# Side-chain requirements for a minibinder against a Kordiimonas ComF family protein

The site on this ComF family protein from Kordiimonas posed a mixed chemical problem. Its largely helical surface placed leucine, valine and methionine side chains beside charged residues and a glycine-containing loop, so a binder had to cover nonpolar groups while accommodating their polar neighbours. The starting design was a 65-residue minibinder that met the site with two helices. All structures and binding effects were computed, and no binder was made or assayed.

Target sequence: MQTPPVYDSANAPVLYDEKGRELVLALKYGGMLSAVPVMARMMSRELDVVSGSGAEDEIGFDVIMPVPLHWSRLLKRRFNQSQVLARDIGRITGRPVDAYTLKRAKATPSQGTLGREKRFANVSNAFMVPENKQSHIKGKSILLVDDVLTTGATVSACAATLKDAGAQYVHVVVFARVGEPVAA

Starting binder sequence: SREAELNAQLNPTAARHFRYLAMVEERKARGDGDAEELRRLERIARELRRQAEARLDQLDEERRQ

Each step edited the working design, meaning the best binder up to that point. Edits were carried forward only where stated.

## 1. E53→F

Binder E53, on helix 2, only grazed target V38 and R41. The E53→F variant was predicted to keep about the same affinity, and the edit was not adopted. The new ring lay against target P37, V38 and R41, and binder F18 gained contact with target L27. These added contacts brought no clear benefit.

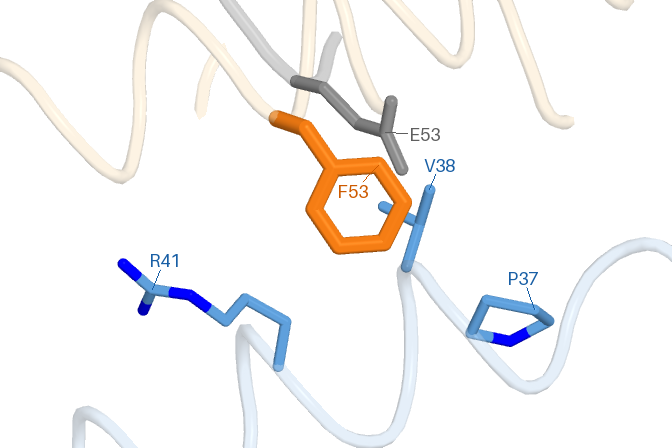
E53→F beside target P37, V38 and R41, with the old side chain in gray, the new one in orange and target residues in blue. Dashes in these pictures mark polar contacts in a single prediction; the text counts only contacts that most of the models share.

## 2. N11→F, T13→I and L56→F

Binder N11 lightly touched target P13 and M42, binder T13 had no steady partner, and binder L56 rested on target R41 and M42. Next to the working design, the triple variant was predicted to bind far worse. It could not be placed reliably on the target. A rigid ring may have fitted poorly at position 56, but the edits were not separated.

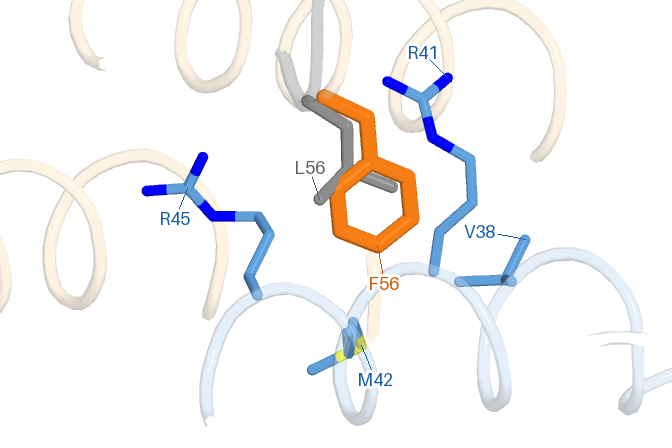
L56→F overlaid on the earlier design's pose, with target V38, R41, M42 and R45.

## 3. R49→Q

Binder R49, on helix 2, lay against target P37. With R49→Q made, the binder was expected to bind about equally well, and the working design stayed unchanged. The glutamine only brushed target S34, P37 and V38, suggesting that neither the arginine's charge nor its packing contributed much.

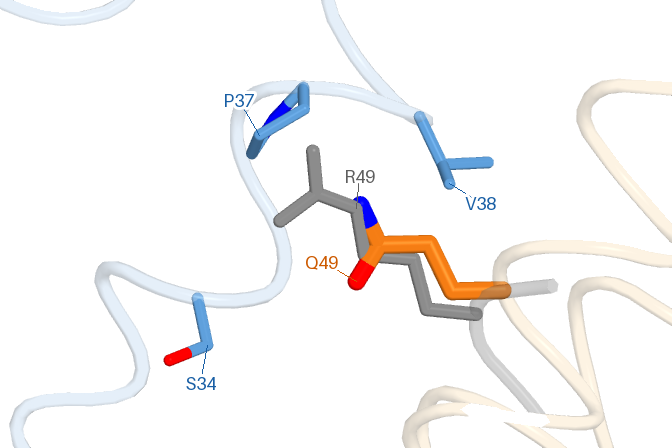
R49→Q with target S34, P37 and V38.

## 4. H17→R

Binder H17, on helix 1, packed against target V38. Where H17→R was made, predicted affinity fell sharply. No dependable bound arrangement emerged. A long, positively charged side chain was probably a poor substitute for a compact ring beside a nonpolar valine.

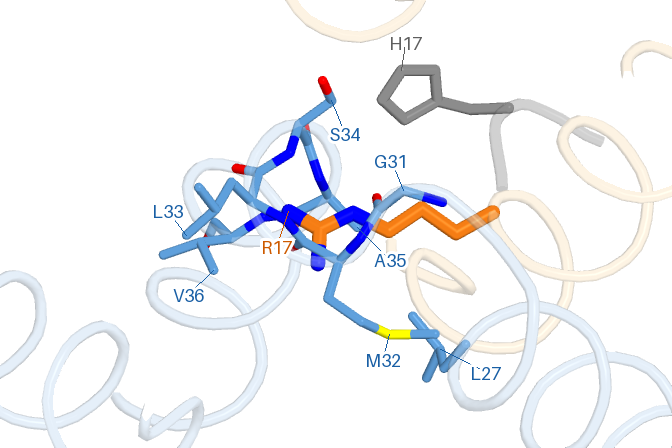
H17→R superimposed on the earlier design's pose, near target L27 and G31 through V36.

## 5. F18→Y, E53→S and D57→S

Binder F18 sat among target L23, A35, V38, M39 and F175. On helix 2, E53 skimmed target V38 and R41, and D57 formed a salt bridge with that arginine. The variant lost much of its predicted affinity, and its position on the target was uncertain. Burying a tyrosine hydroxyl among nonpolar groups and removing a charge pair were both plausible costs.

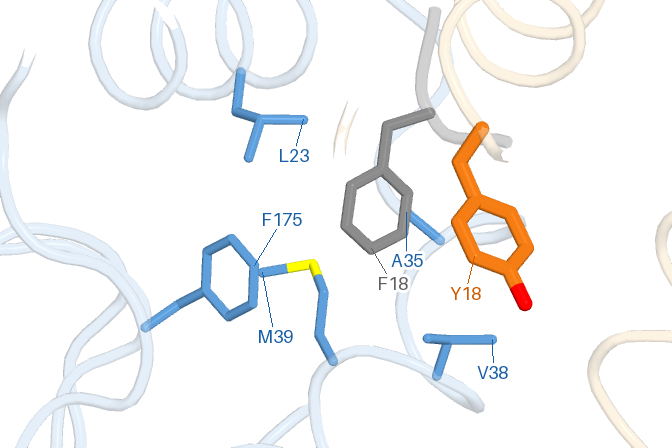
F18→Y laid onto the earlier design's pose, among target L23, A35, V38, M39 and F175.

## 6. A15→L

Binder A15, on helix 1, rested on target L23. Compared with the working design, the A15→L variant was predicted to bind better, and the edit was carried forward. The leucine itself touched target L23 only lightly, while binder F18 gained packing against target L27. The benefit may have been indirect, through better seating of that ring, although the same contact had appeared in step 1 without a gain.

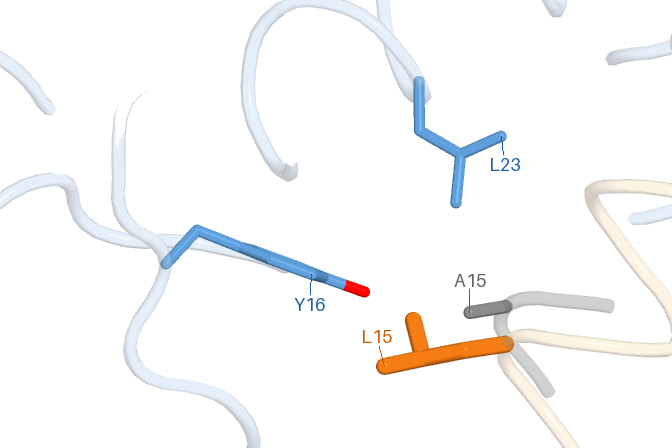
A15→L with target Y16 and L23.

## 7. L56→D

Binder L56 covered target R41 and M42. Once L56→D was made, the binder was expected to bind far worse. The model gave no trustworthy placement. Although aspartate could in principle pair with arginine, this position apparently needed a nonpolar group against the methionine and the hydrocarbon part of the arginine side chain.

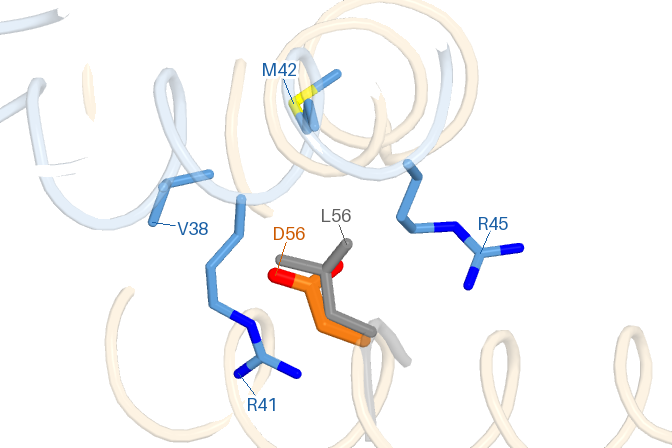
L56→D overlaid on the earlier design's pose, with target V38, R41, M42 and R45.

## 8. F18→L

In the working design, F18 contacted target L27, A35, V38, M39 and F175. With F18→L, computed affinity dropped steeply. Leucine reached target L23, A35, M39 and F175 but no longer packed against L27 or V38. The binder shifted, and its E3 lost a salt bridge to target R45. Hydrophobicity alone seemed insufficient, probably because leucine could not span the pocket as the broad, flat ring had.

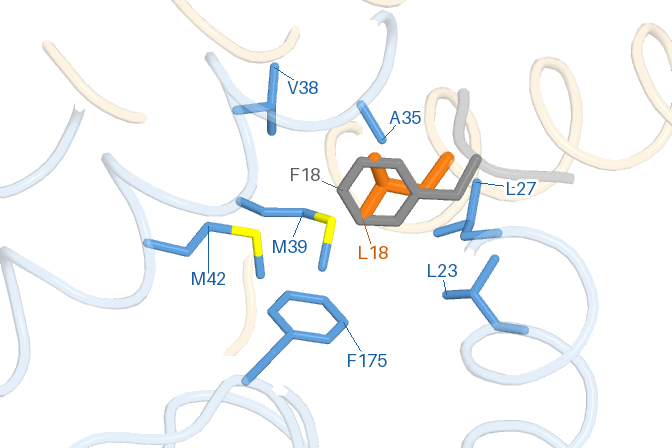
F18→L among target L23, L27, A35, V38, M39, M42 and F175.

## 9. A14→S, R49→W and D57→N

Binder A14 lay against target M42, binder R49 against target P37, and binder D57 paired with target R41. The variant suffered a large loss of predicted affinity and had no well-defined binding mode. A hydroxyl beside methionine, a bulky indole beside proline or the neutralized acid could each have contributed.

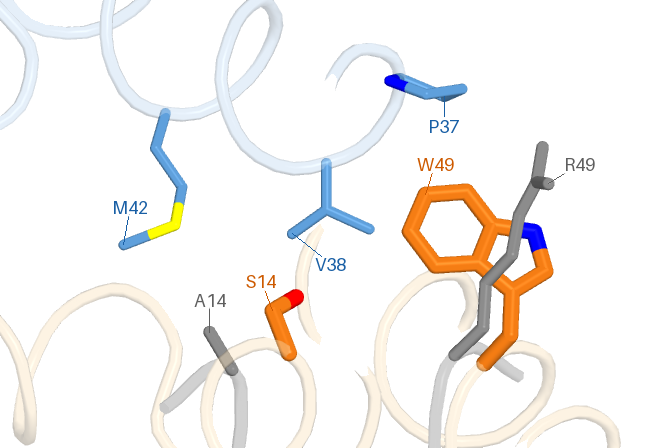
R49→W and A14→S placed on the earlier design's pose, with target P37, V38 and M42.

## 10. A52→E

The methyl group of binder A52 met target V38. Relative to the working design, the A52→E variant was modelled to bind far worse. The glutamate scarcely reached the valine, and the binder moved. Its L10 and L15 picked up target V14 and K19, respectively, but its F18 lost target L27 and its E3 lost target R45. A larger, charged group probably could not be housed at this close nonpolar contact.

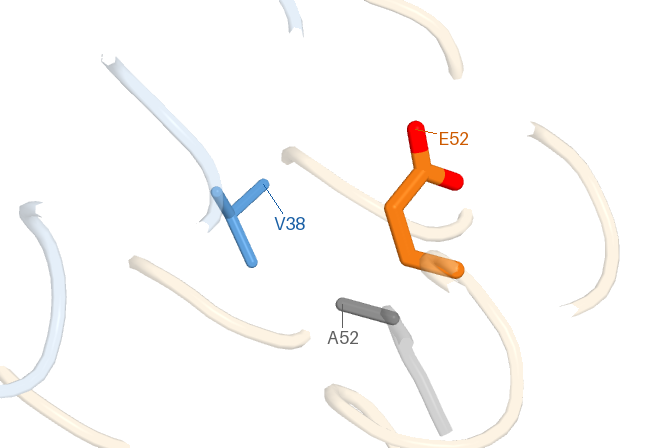
A52→E beside target V38.

## 11. F18→N, E53→K and L56→I

Binder F18 filled the nonpolar pocket, binder E53 grazed target V38 and R41, and binder L56 lay across target R41 and M42. With all three edits made, the binder was expected to bind much more weakly. No reliable complex was obtained. Given step 8, replacing the ring with a small polar amide was a likely cause, though lysine near target R41 or the branching of isoleucine may have added to it.

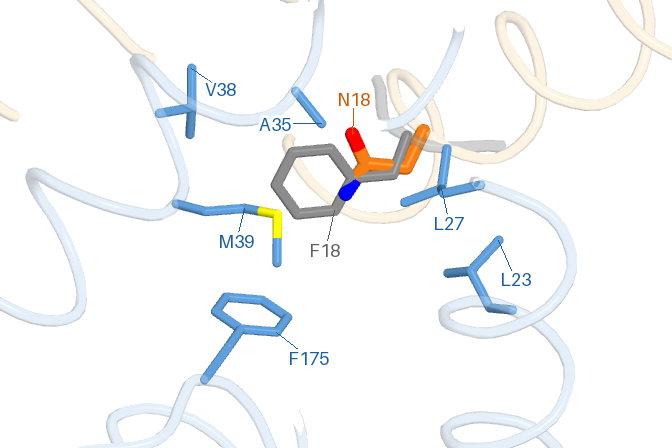
F18→N superimposed on the earlier design's pose, among target L23, L27, A35, V38, M39 and F175.

## 12. L10→I, A22→D and E25→D

Along binder helix 1, L10 packed against target M42, A22 brushed target A26 and L27, and E25 lay on target loop residues G30 and G31. Where these edits were made, predicted affinity declined sharply. The isoleucine still met target M42, but binder D22 only grazed target A26 and M32, and binder D25 had little contact with the loop. Binder E3 and F18 lost target R45 and L27, respectively. Aspartate's short reach and low helix propensity were possible causes, but no edit was isolated.

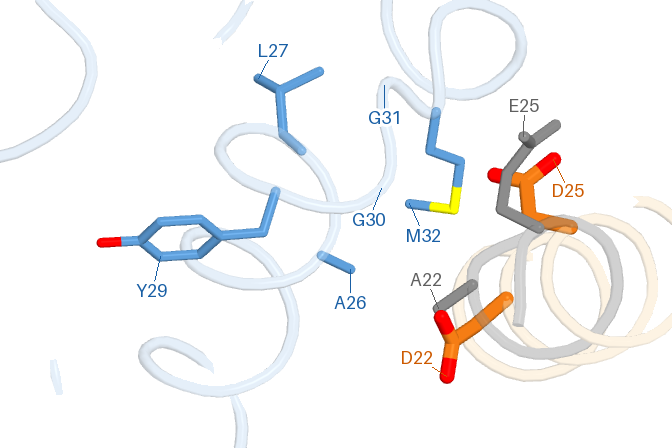
E25→D and A22→D with target A26, L27, Y29, G30, G31 and M32.

## 13. A14→S

Binder A14, which rested on target M42, was now edited alone. The A14→S variant lost a large part of its computed affinity. Serine left the methionine and only skimmed target V38. The binder shifted, its D60 gaining packing against target R45 while its E3 lost the salt bridge there. The hydroxyl was probably costly to strip of water in these nonpolar surroundings, and this edit could have sufficed for the loss in step 9.

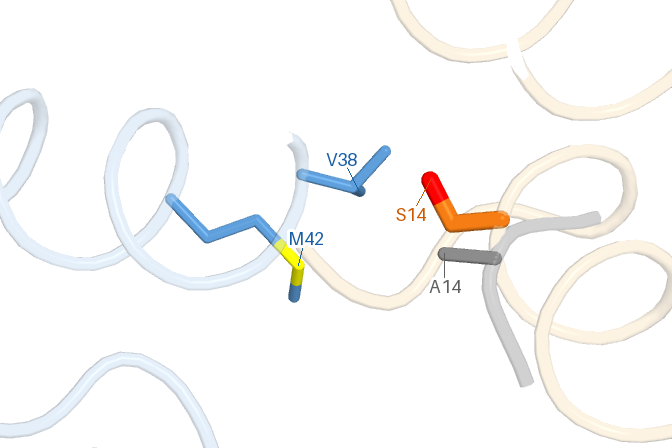
A14→S with target V38 and M42.

## 14. F18→L, E25→D and D60→S

Binder F18 occupied the pocket, binder E25 met target G30 and G31, and binder D60 formed salt bridges with target R41 and R45. Next to the working design, the variant was predicted to bind far worse. It could not be positioned with confidence. Because F18→L had been damaging alone, the step revealed little about the other two edits.

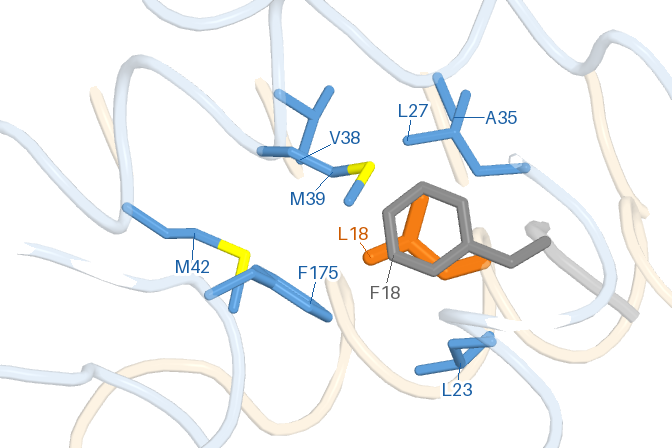
F18→L with target L23, L27, A35, V38, M39, M42 and F175.

## 15. A14→Y, L15→D and L59→Q

Binder A14 contacted target M42, binder L15 lightly touched target L23, and binder L59 lay along target R45. With these edits made, the binder was expected to bind worse. Tyrosine and glutamine kept the partners of the residues they replaced, and the aspartate formed a salt bridge with target K19. However, the binder shifted and its E3 lost target R45. Giving up the leucine from step 6 may have mattered. The loss was milder than with A14→S alone, hinting that position 14 tolerated bulk better than a small polar group.

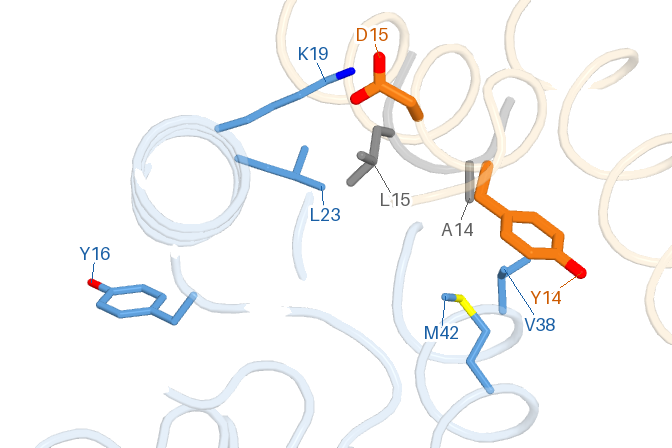
A14→Y and L15→D with target Y16, K19, L23, V38 and M42.

## 16. E25→Y

Binder E25 lay against target G30 and G31. Where E25→Y was made, modelled affinity fell steeply. The tyrosine packed against target Y29 and G30, with no contact changes elsewhere. This small exchange did not explain so large a loss.

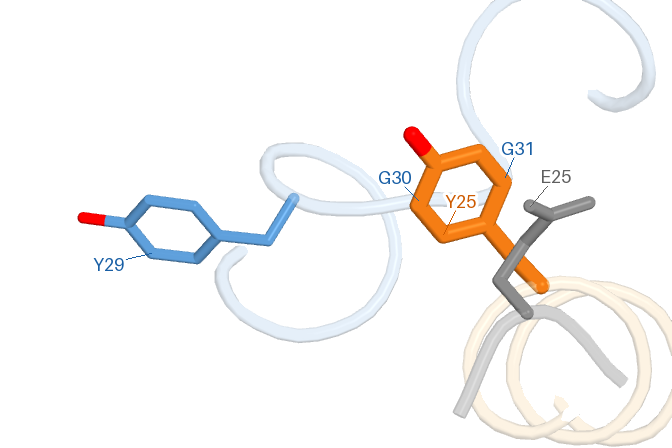
E25→Y beside target Y29, G30 and G31.

## 17. N11→F, P12→A and E53→F

Binder N11 made only glancing contact with target P13, V14 and M42, as binder E53 did with target V38 and R41. Binder P12 had no steady target partner. The variant gained predicted affinity and became the working design.

Binder F11 packed against target V14 and L23, and binder F53 against target P37, V38 and R41. Binder L15 gained target E22, while binder A14 and R49 lost their packing on target M42 and P37. Since E53→F had been neutral in the starting design, the gain may have come from nonpolar burial by F11, a more regular helix without proline, or the edits acting together.

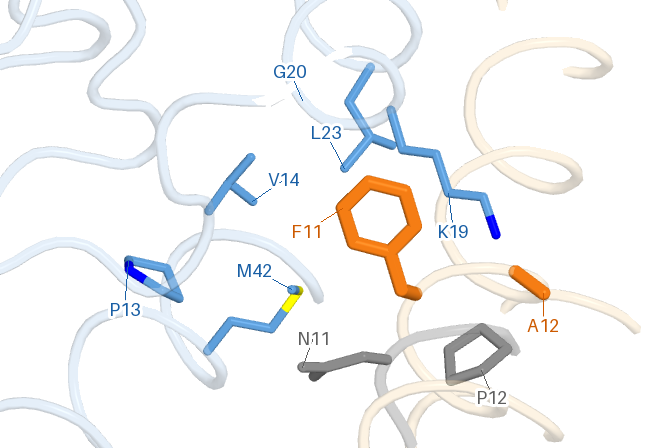
N11→F and P12→A with target P13, V14, K19, G20, L23 and M42.

## 18. L21→I, E25→Q and A52→M

Binder L21 rested on target S34 and A35, binder E25 on target G30 and G31, and binder A52 on target V38. Against the working design, this variant was predicted to bind far worse and was set aside. Isoleucine added target G30, glutamine kept only that glycine, and methionine still met target V38. Binder L10 and F11 lost target M42 and V14, while binder R63 gained target V49 but lost its hydrogen bond to the backbone of target R45. Bulk at position 52 may have disturbed the fit, although the other edits remained possible causes.

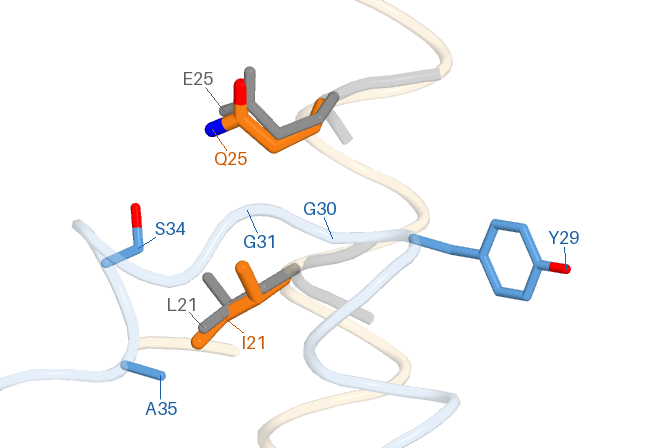
L21→I and E25→Q with target Y29, G30, G31, S34 and A35.

## The final design and what the predictions favored

The best design combined A15→L, N11→F, P12→A and E53→F. It was predicted to bind far better than the start, and its interface was modelled with confidence.

Final binder sequence: SREAELNAQLFATALRHFRYLAMVEERKARGDGDAEELRRLERIARELRRQAFARLDQLDEERRQ

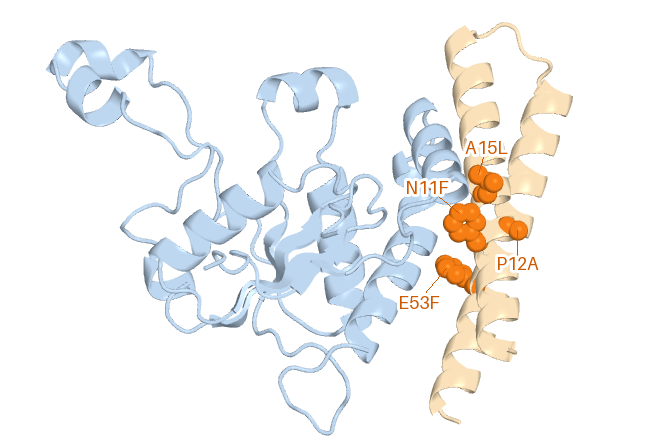
The final complex, with the target in pale blue, the binder in pale orange and side chains that differ from the start as orange spheres.

The predictions favored a nonpolar core built around binder F18, whose ring contacted target L23, L27, A35, V38, M39 and F175. Around it, they preferred binder H17 and a small A52 against target V38, binder L56 across target R41 and M42, and alanine over serine at binder position 14. Gains came with larger nonpolar residues near target L23: leucine at binder position 15 alone, and phenylalanine at 11 together with A12 and F53.

Charge pairs bordered this core. Binder R19 paired with target E22, binder D57 with target R41, binder D60 with target R41 and R45, and binder R63 with target D48, although none was tested in isolation. Glutamate remained the favored residue at binder position 25, beside the glycine loop, whereas positions 49 and 53 each accepted a substitution with little predicted effect.

The predictions argued against shrinking binder F18, putting serine at 14 or tyrosine at 25, and introducing charge at 17, 52 or 56. They favored keeping the closely fitted core intact and extending nonpolar contact along its edge.